The target was RNA polymerase sigma-70 factor, ECF subfamily, from Ekhidna.

Target sequence: MKTSDQIIEEWLVINCQAGDRKAFELLVKRWNPKMLARVYYTTKDASASKDIVQDAWITIIKKIKTLKDPAAFQGWSLRIATHMAINWIRSNQVNRKREDIRKTTQAEFAEHSLRPDEGTLDALKRAIDELPDEQKTVIQLFYQENLSINTISGLLGIPAGTTKSRLFRGREYLKVMLENKMYQDEKE

Starting minibinder: SVREELNYAFRKFDFFEEHSGKLSSSQRKAYESYLDQMIENYDLGNYDDAEAALDEMLDIIKRALQ

The predicted pose of the binder on its target:
């Protein structure tokens, strides 16, 4: 079963793909510490890691529309950042090898860093509850129960295309509802 | 705008769901391919391409209803 964190992240990714700047800012706040920790693990250089991560986010925003599955965001984004870290090592004169491995729990630190605030999570829960029943059902089965589209279609006795269109409509309803709550004064 | 496109797409999807059960196997495969294209292009902001895919889905349904 997907956690509320996973549902929120996927929703933020979808909205970043639609050009929503606030969604992008929130996604960066959530994910940046984990990216930084992973890049630091590769480079062993704090200053370079900050620069690499900044450049990785530029690449990510340019390419996020090509990401077909929002649930793959973490692996996809880490692959971009890690590739850039490796390229940095290759082009850089790496005479820094002396003080090597730091004993550190960077992964543990990154996992503790960012969570959406309670208002964002509450708004998402309310928005899901307000979806039309057919859309709510497929959203819950897909995101909360982590079922495939084919499994959902079989369970509900509907064509796979109907499951896909209900997910699409549910996602778009959520975007509109949360736009009004997350960006109180924003007019777009 | 995204809102205008949402309203347009939602009206068409009610029609699609009502009649998509009438598609032959090959028609269903084509319909679902265009649905995938529509969603992908819409998510990428390629709204003209998404609308073209919607039109192809509509054409498939219309032919199945003849």
């Amino acid at each position: 079963m997907k956690t509320s964190d996973q549902i929120i992240e996927e929703w933020l990714v979808i909205n970043c793909q639609a050009g929503d700047r606030k969604a992008f800012e929130l996604l960066v706040k959530r994910w940046n510490p984990k990216m930084l920790a992973r890049v630091y693990y590769t480079t062993k250089d704090a200053s370079a890691s900050k620069d690499i991560v900044q450049d990785a986010w530029i690449t990510i925003i340019k390419k996020i529309k090509t990401l077909k599955d929002p649930a793959a965001f973490q692996g996809w984004s880490l692959r971009i950042a890690t590739h850039m870290a490796i390229n940095w090592i290759r082009s850089n004169q790496v005479n820094r090898k002396r003080e090597d491995i730091r004993k550190t729990t960077q992964a543990e630190f990154a996992e503790h860093s960012l969570r959406p605030d309670e208002g964002t999570l509450d708004a998402l829960k309310r928005a899901i509850d307000e979806l039309p029943d057919e859309q709510k059902t497929v959203i819950q089965l897909f995101y909360q129960e982590n079922l495939s589209i084919n499994t959902i279609s079989g369970l509900l006795g509907i064509p796979a295309g109907t499951t896909k269109s209900r997910l699409f409509r549910g996602r778009e309803y959520l975007k509109v509802m949360l736009e009004n709550k997350m960006y109180q004064d924003e007019k777009e | 705008s995204v809102r205008e496109e949402l309203n347009y797409a939602f009206r068409k999807f009610d029609f699609f769901e009502e009649h998509s059960g009438k598609l032959s196997s090959s028609q269903r495969k084509a319909y679902e391919s265009y649905l995938d294209q529509m969603i992908e292009n819409y998510d990428l902001g390629n709204y003209d391409d998404a609308e073209a895919a919607l039109d192809e889905m509509l054409d498939i349904i219309k032919r199945a209803l003849q």

All structures and binding outcomes described here were predicted by computer, and none was measured.

The first variant carried M38W and L44D, both in the binder's second helix. M38 had rested against target F168, while L44 had no lasting contact. Computed binding went down sharply, and the variant could not be placed reliably on the target. Tryptophan may have been too bulky beside F168, though the aspartate could also have been responsible.

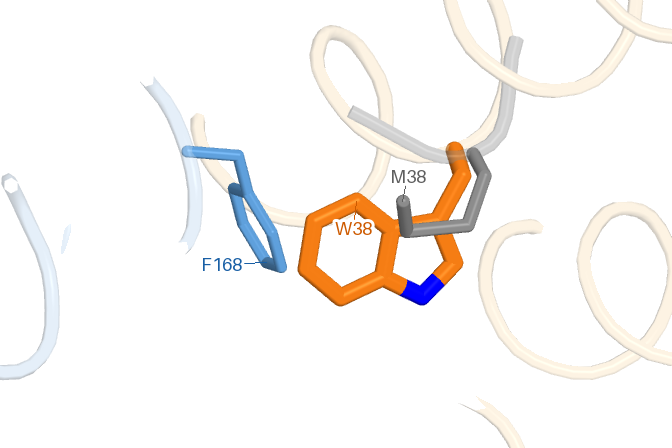
M38W beside target F168, with the old side chain in gray, the new one in orange and target residues in blue. In every panel, a dashed line is a polar contact in that particular model; the text counts only contacts that most of the models share.

F10S and R28N were also made on the starting design. F10, in helix 1, had packed against target R169, E172 and Y173, and R28, in helix 2, had grazed target P159. The modelled interaction got much stronger, and this variant became the parent for further mutations. The binder shifted, leaving S10 just in reach of R169 and N28 without a stable partner. These sparser contacts did not explain the gain.

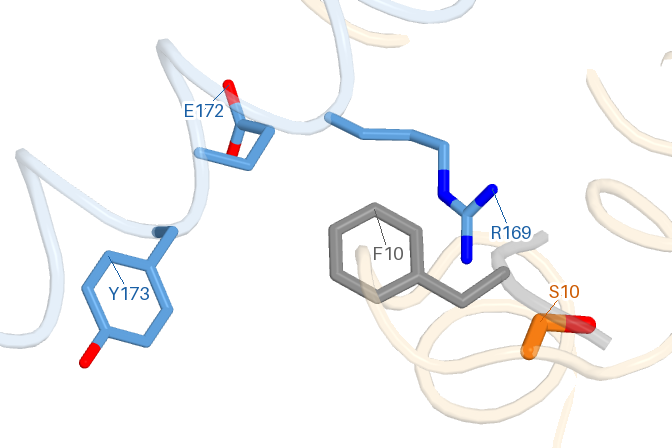
F10S with target R169, E172 and Y173.

D43S was paired with A52E. In helix 2, D43 had formed a salt bridge with target R171 while lying near the like charge of target E172; A52, in helix 3, had no regular contact. Computed binding fell far below the parent's. No dependable pose emerged, and the effects of the two mutations could not be separated.

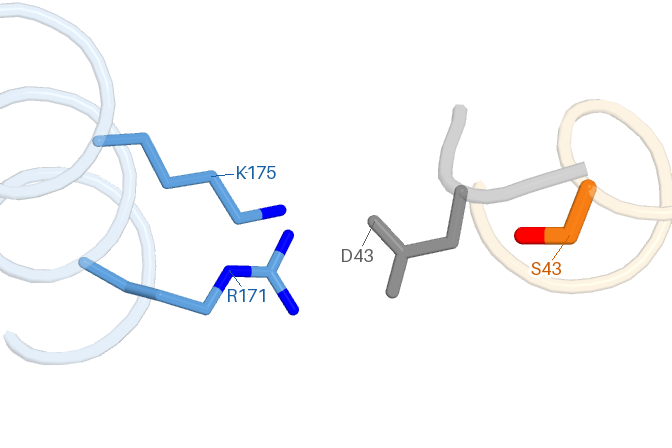
D43S with target R171 and K175.

D14E and D43W changed two aspartates that had formed salt bridges with target R169 and R171, respectively. The result was a much weaker modelled interaction. The binder sat differently, with E14 unpaired and W43 against target I128, K136, I139, Q140 and Q144. The large indole ring may have favored this other patch.

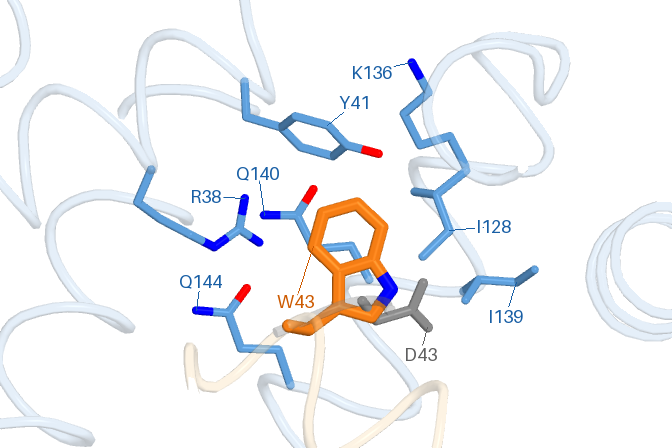
D43W with target I128, K136, I139, Q140 and Q144.

The next variant combined A9V, D14E, S20E and D43R. A9 had no stable contact, S20 had hydrogen-bonded to target T162, and the aspartates had paired with target R169 and R171. Computed binding dropped steeply, with no reliable placement. Arginine at 43 could have repelled R171, or glutamate may have fitted poorly where the small serine had been.

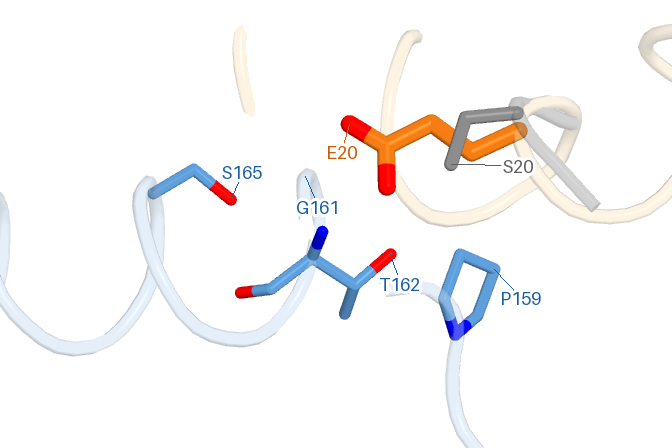
S20E with target P159, G161, T162 and S165.

F13L came with D43E. The ring of F13, in helix 1, had lain against target S165, F168 and R169, and D43 had bridged to target R171. The modelled interaction got far weaker, and the binder's position became uncertain. Since glutamate preserved the charge at 43, loss of the aromatic ring seemed the likelier cause.

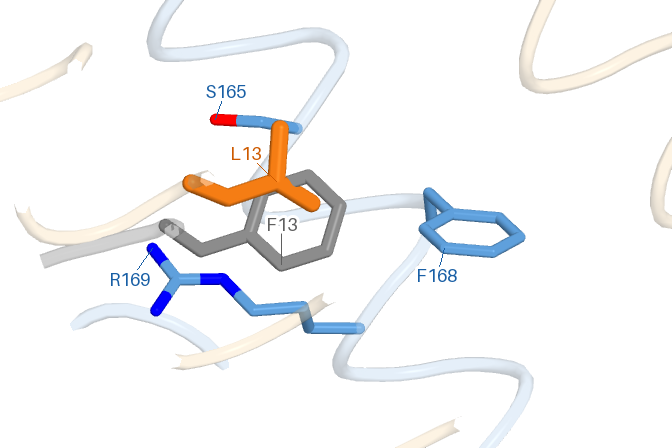
F13L with target S165, F168 and R169.

S10F, K12V, M38F and D43E were then made together. S10 had brushed target R169, K12 had no steady partner, M38 had leaned on target F168, and D43 had paired with target R171. Computed binding went up, making this the new parent. The restored F10 packed against F168 and R169 and made a backbone hydrogen bond to R169. F38 also met F168, V12 stayed free, and E43 only grazed R171.

Elsewhere, binder F16 gained contact with target P159 and G161, binder E32 moved its packing from G161 to target K164, and binder F13 and E17 lost their contacts with R169. A fuller aromatic enclosure of F168 may have helped, but no single mutation could be credited, especially as position 10 had now changed in both directions in improved variants.

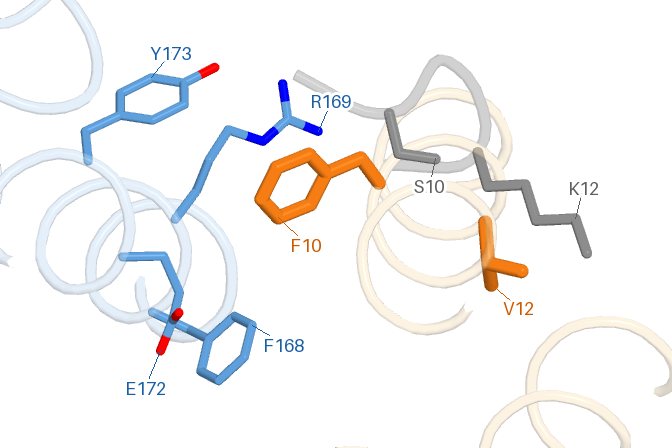
S10F and K12V with target F168, R169, E172 and Y173.

On this parent, F13L was paired with R63K. F13 had touched target S165 and F168, whereas R63, in helix 3, had no lasting contact. There was a large fall in computed binding. L13 reached both residues as well as target R169, and binder E43 gained a salt bridge to target R171, but binder E32 stopped packing against target K164. Leucine probably could not match the flat surface of a ring, even while touching the same neighbors.

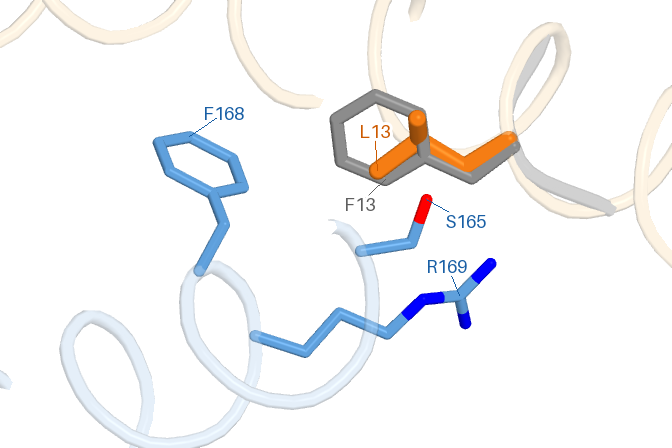
F13L with target S165, F168 and R169.

Another variant carried L6K, F13N, S20M and E32Y. L6 had packed against target F168 and E172, and F13 against target S165 and F168. S20 had skimmed target P159, while E32 had both packed and formed a salt bridge with target K164. The modelled interaction weakened greatly, and no trustworthy pose was found. Placing two polar side chains beside F168 while removing a partner of K164 plausibly disturbed both regions.

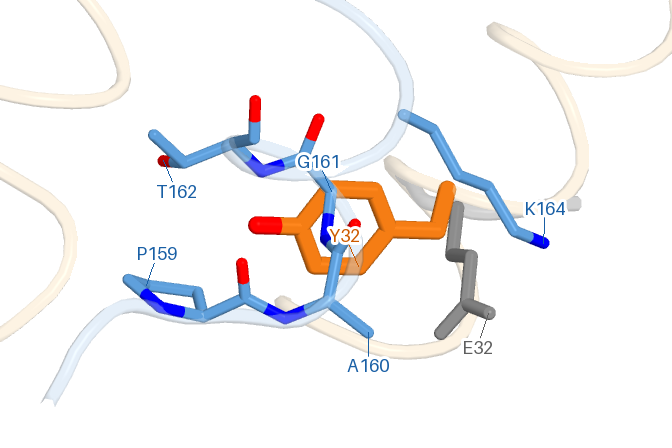
E32Y with target P159, A160, G161, T162 and K164.

F13Q and S20E replaced the ring lying on target S165 and F168 and the serine at the edge of target P159. Computed binding went down a long way, leaving the placement unresolved. Glutamine's polar amide was probably a poor partner for F168, although the added glutamate may have contributed.

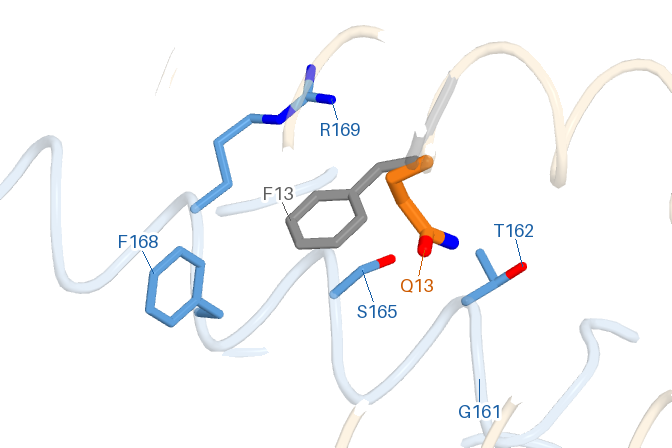
F13Q with target G161, T162, S165, F168 and R169.

F13W and I39L altered two binder residues that had met target F168 from different helices. Both positions stayed hydrophobic, yet the modelled interaction got much weaker. There was no credible pose to inspect, but a larger ring or a differently branched chain may have spoiled a close fit.

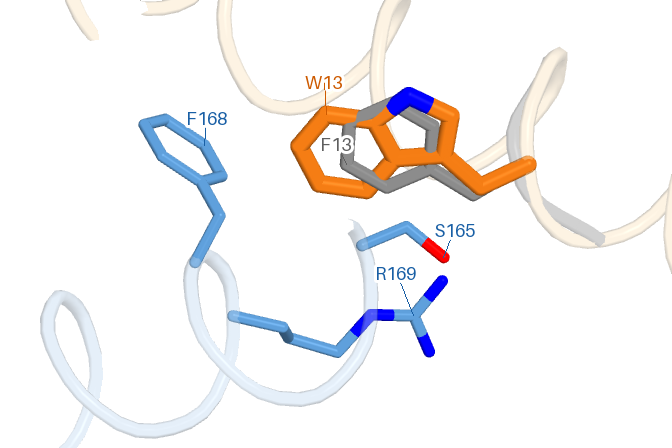
F13W with target S165, F168 and R169.

E5I, F10S, F13L and N41A followed. E5 and N41 had no stable contacts, while F10 had engaged target F168 and R169, and F13 target S165 and F168. Computed binding went down. S10 kept the backbone hydrogen bond to R169 and L13 touched S165 and R169, but neither packed against F168, which was the likely cost. Binder L6 also lost contact with target E172.

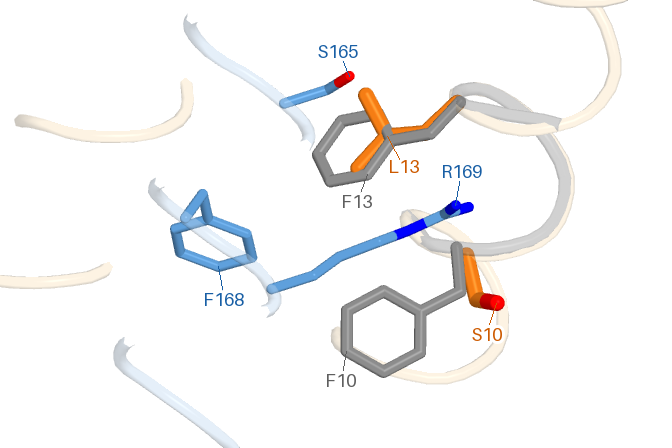
F13L and F10S with target S165, F168 and R169.

L6F, F10D, E32I and I39L spanned both contacting helices. L6, F10 and I39 had all touched target F168, and E32 had paired with target K164. The modelled interaction was far weaker than the parent's. F6 lay against target F168, E172 and Y173, L39 still met F168, and binder D10 and E17 formed salt bridges with target R169. I32, however, only brushed target A160, G161 and K164. The new charge pairs apparently did not make up for losing the ring at 10 and the acid at 32.

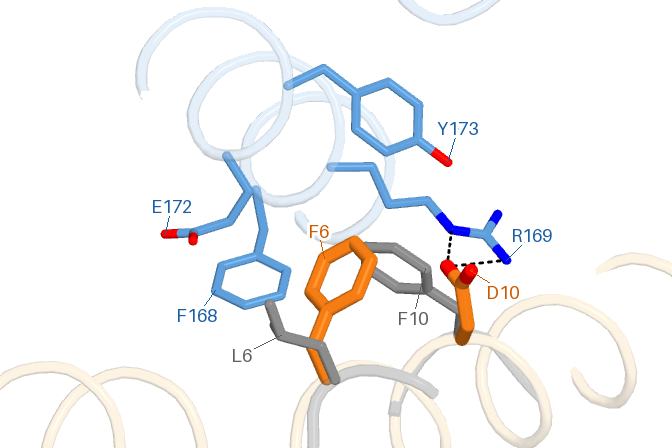
L6F and F10D with target F168, R169, E172 and Y173.

F13Q was next combined with E17D. F13 had rested on target S165 and F168; E17 had packed against target T162 and bridged to target R166, near the like charge of target E134. Computed binding fell heavily, with no well-defined pose. The shorter aspartate may have struggled to reach R166, but losing F13 could have been enough.

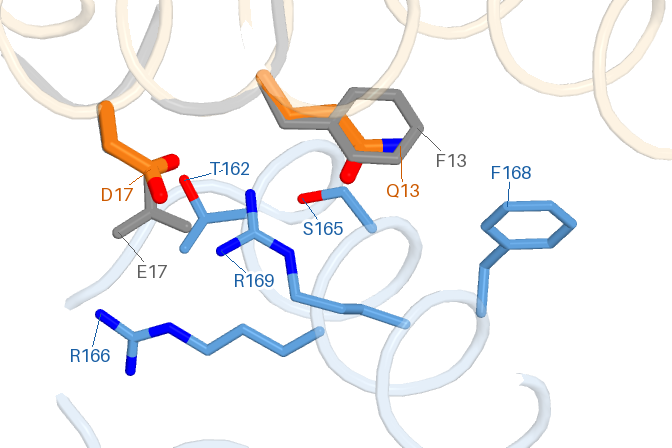
E17D and F13Q with target T162, S165, R166, F168 and R169.

E5L and F16Q both lay in helix 1, where E5 had no regular partner and F16 had covered target P159 and G161. The modelled interaction got stronger, and both mutations were kept. Q16 hydrogen-bonded to target T162, while L5 made no lasting contact. Binder E32 also gained packing with G161, and binder L35 with target S165. An amide may have suited the threonine's polar surroundings better than a ring, though an indirect effect of L5 remained possible.

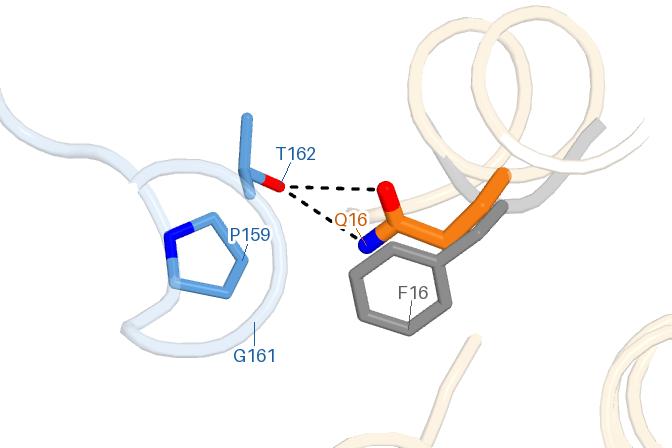
F16Q with target P159, G161 and T162.

That variant was the best overall, with a confidently predicted interface and computed binding far above that of the starting design. It differed from the start by E5L, K12V, F16Q, R28N, M38F and D43E.

Final minibinder: SVRELLNYAFRVFDFQEEHSGKLSSSQNKAYESYLDQFIENYELGNYDDAEAALDEMLDIIKRALQ

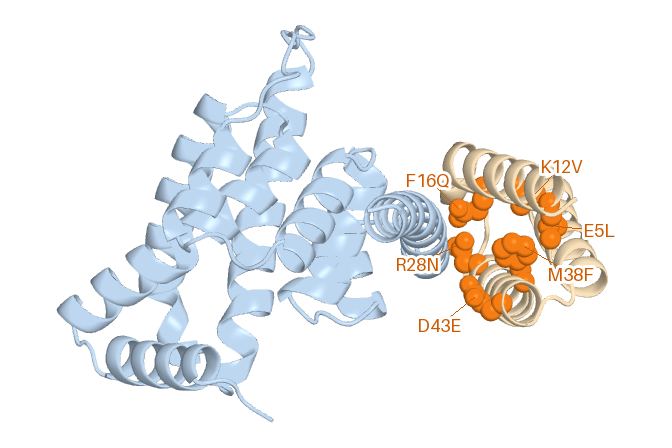
The whole final complex, with the target in pale blue, the binder in pale orange and side chains that differ from the start as orange spheres.

Taken together, the predictions favored a binder that surrounded target F168 with hydrophobic side chains: L6, F10 and F13 from helix 1, and F38, I39 and Y42 from helix 2, with Y42 also hydrogen-bonding to target E172. Phenylalanine at 13 was the most consistent preference. Every variant with leucine, asparagine, glutamine or tryptophan there had weaker computed binding, although each also carried other mutations. Position 10 was less clear-cut, since serine had appeared there in one improved variant.

Around this core, the favored design matched acids to the target's basic residues: binder D14 to R169, E17 to R166, and both E32 and D36 to K164. Binder Q16 supplied a hydrogen bond to target T162, and binder L35 lay against target G161, K164 and S165. Every parent had an acid at 43, though the best needed no salt bridge there. The predictions argued against polar replacements within the final hydrophobic cluster, tryptophan at 13, 38 or 43, and loss of the acid at 32, with the caution that all of these were seen only alongside other mutations.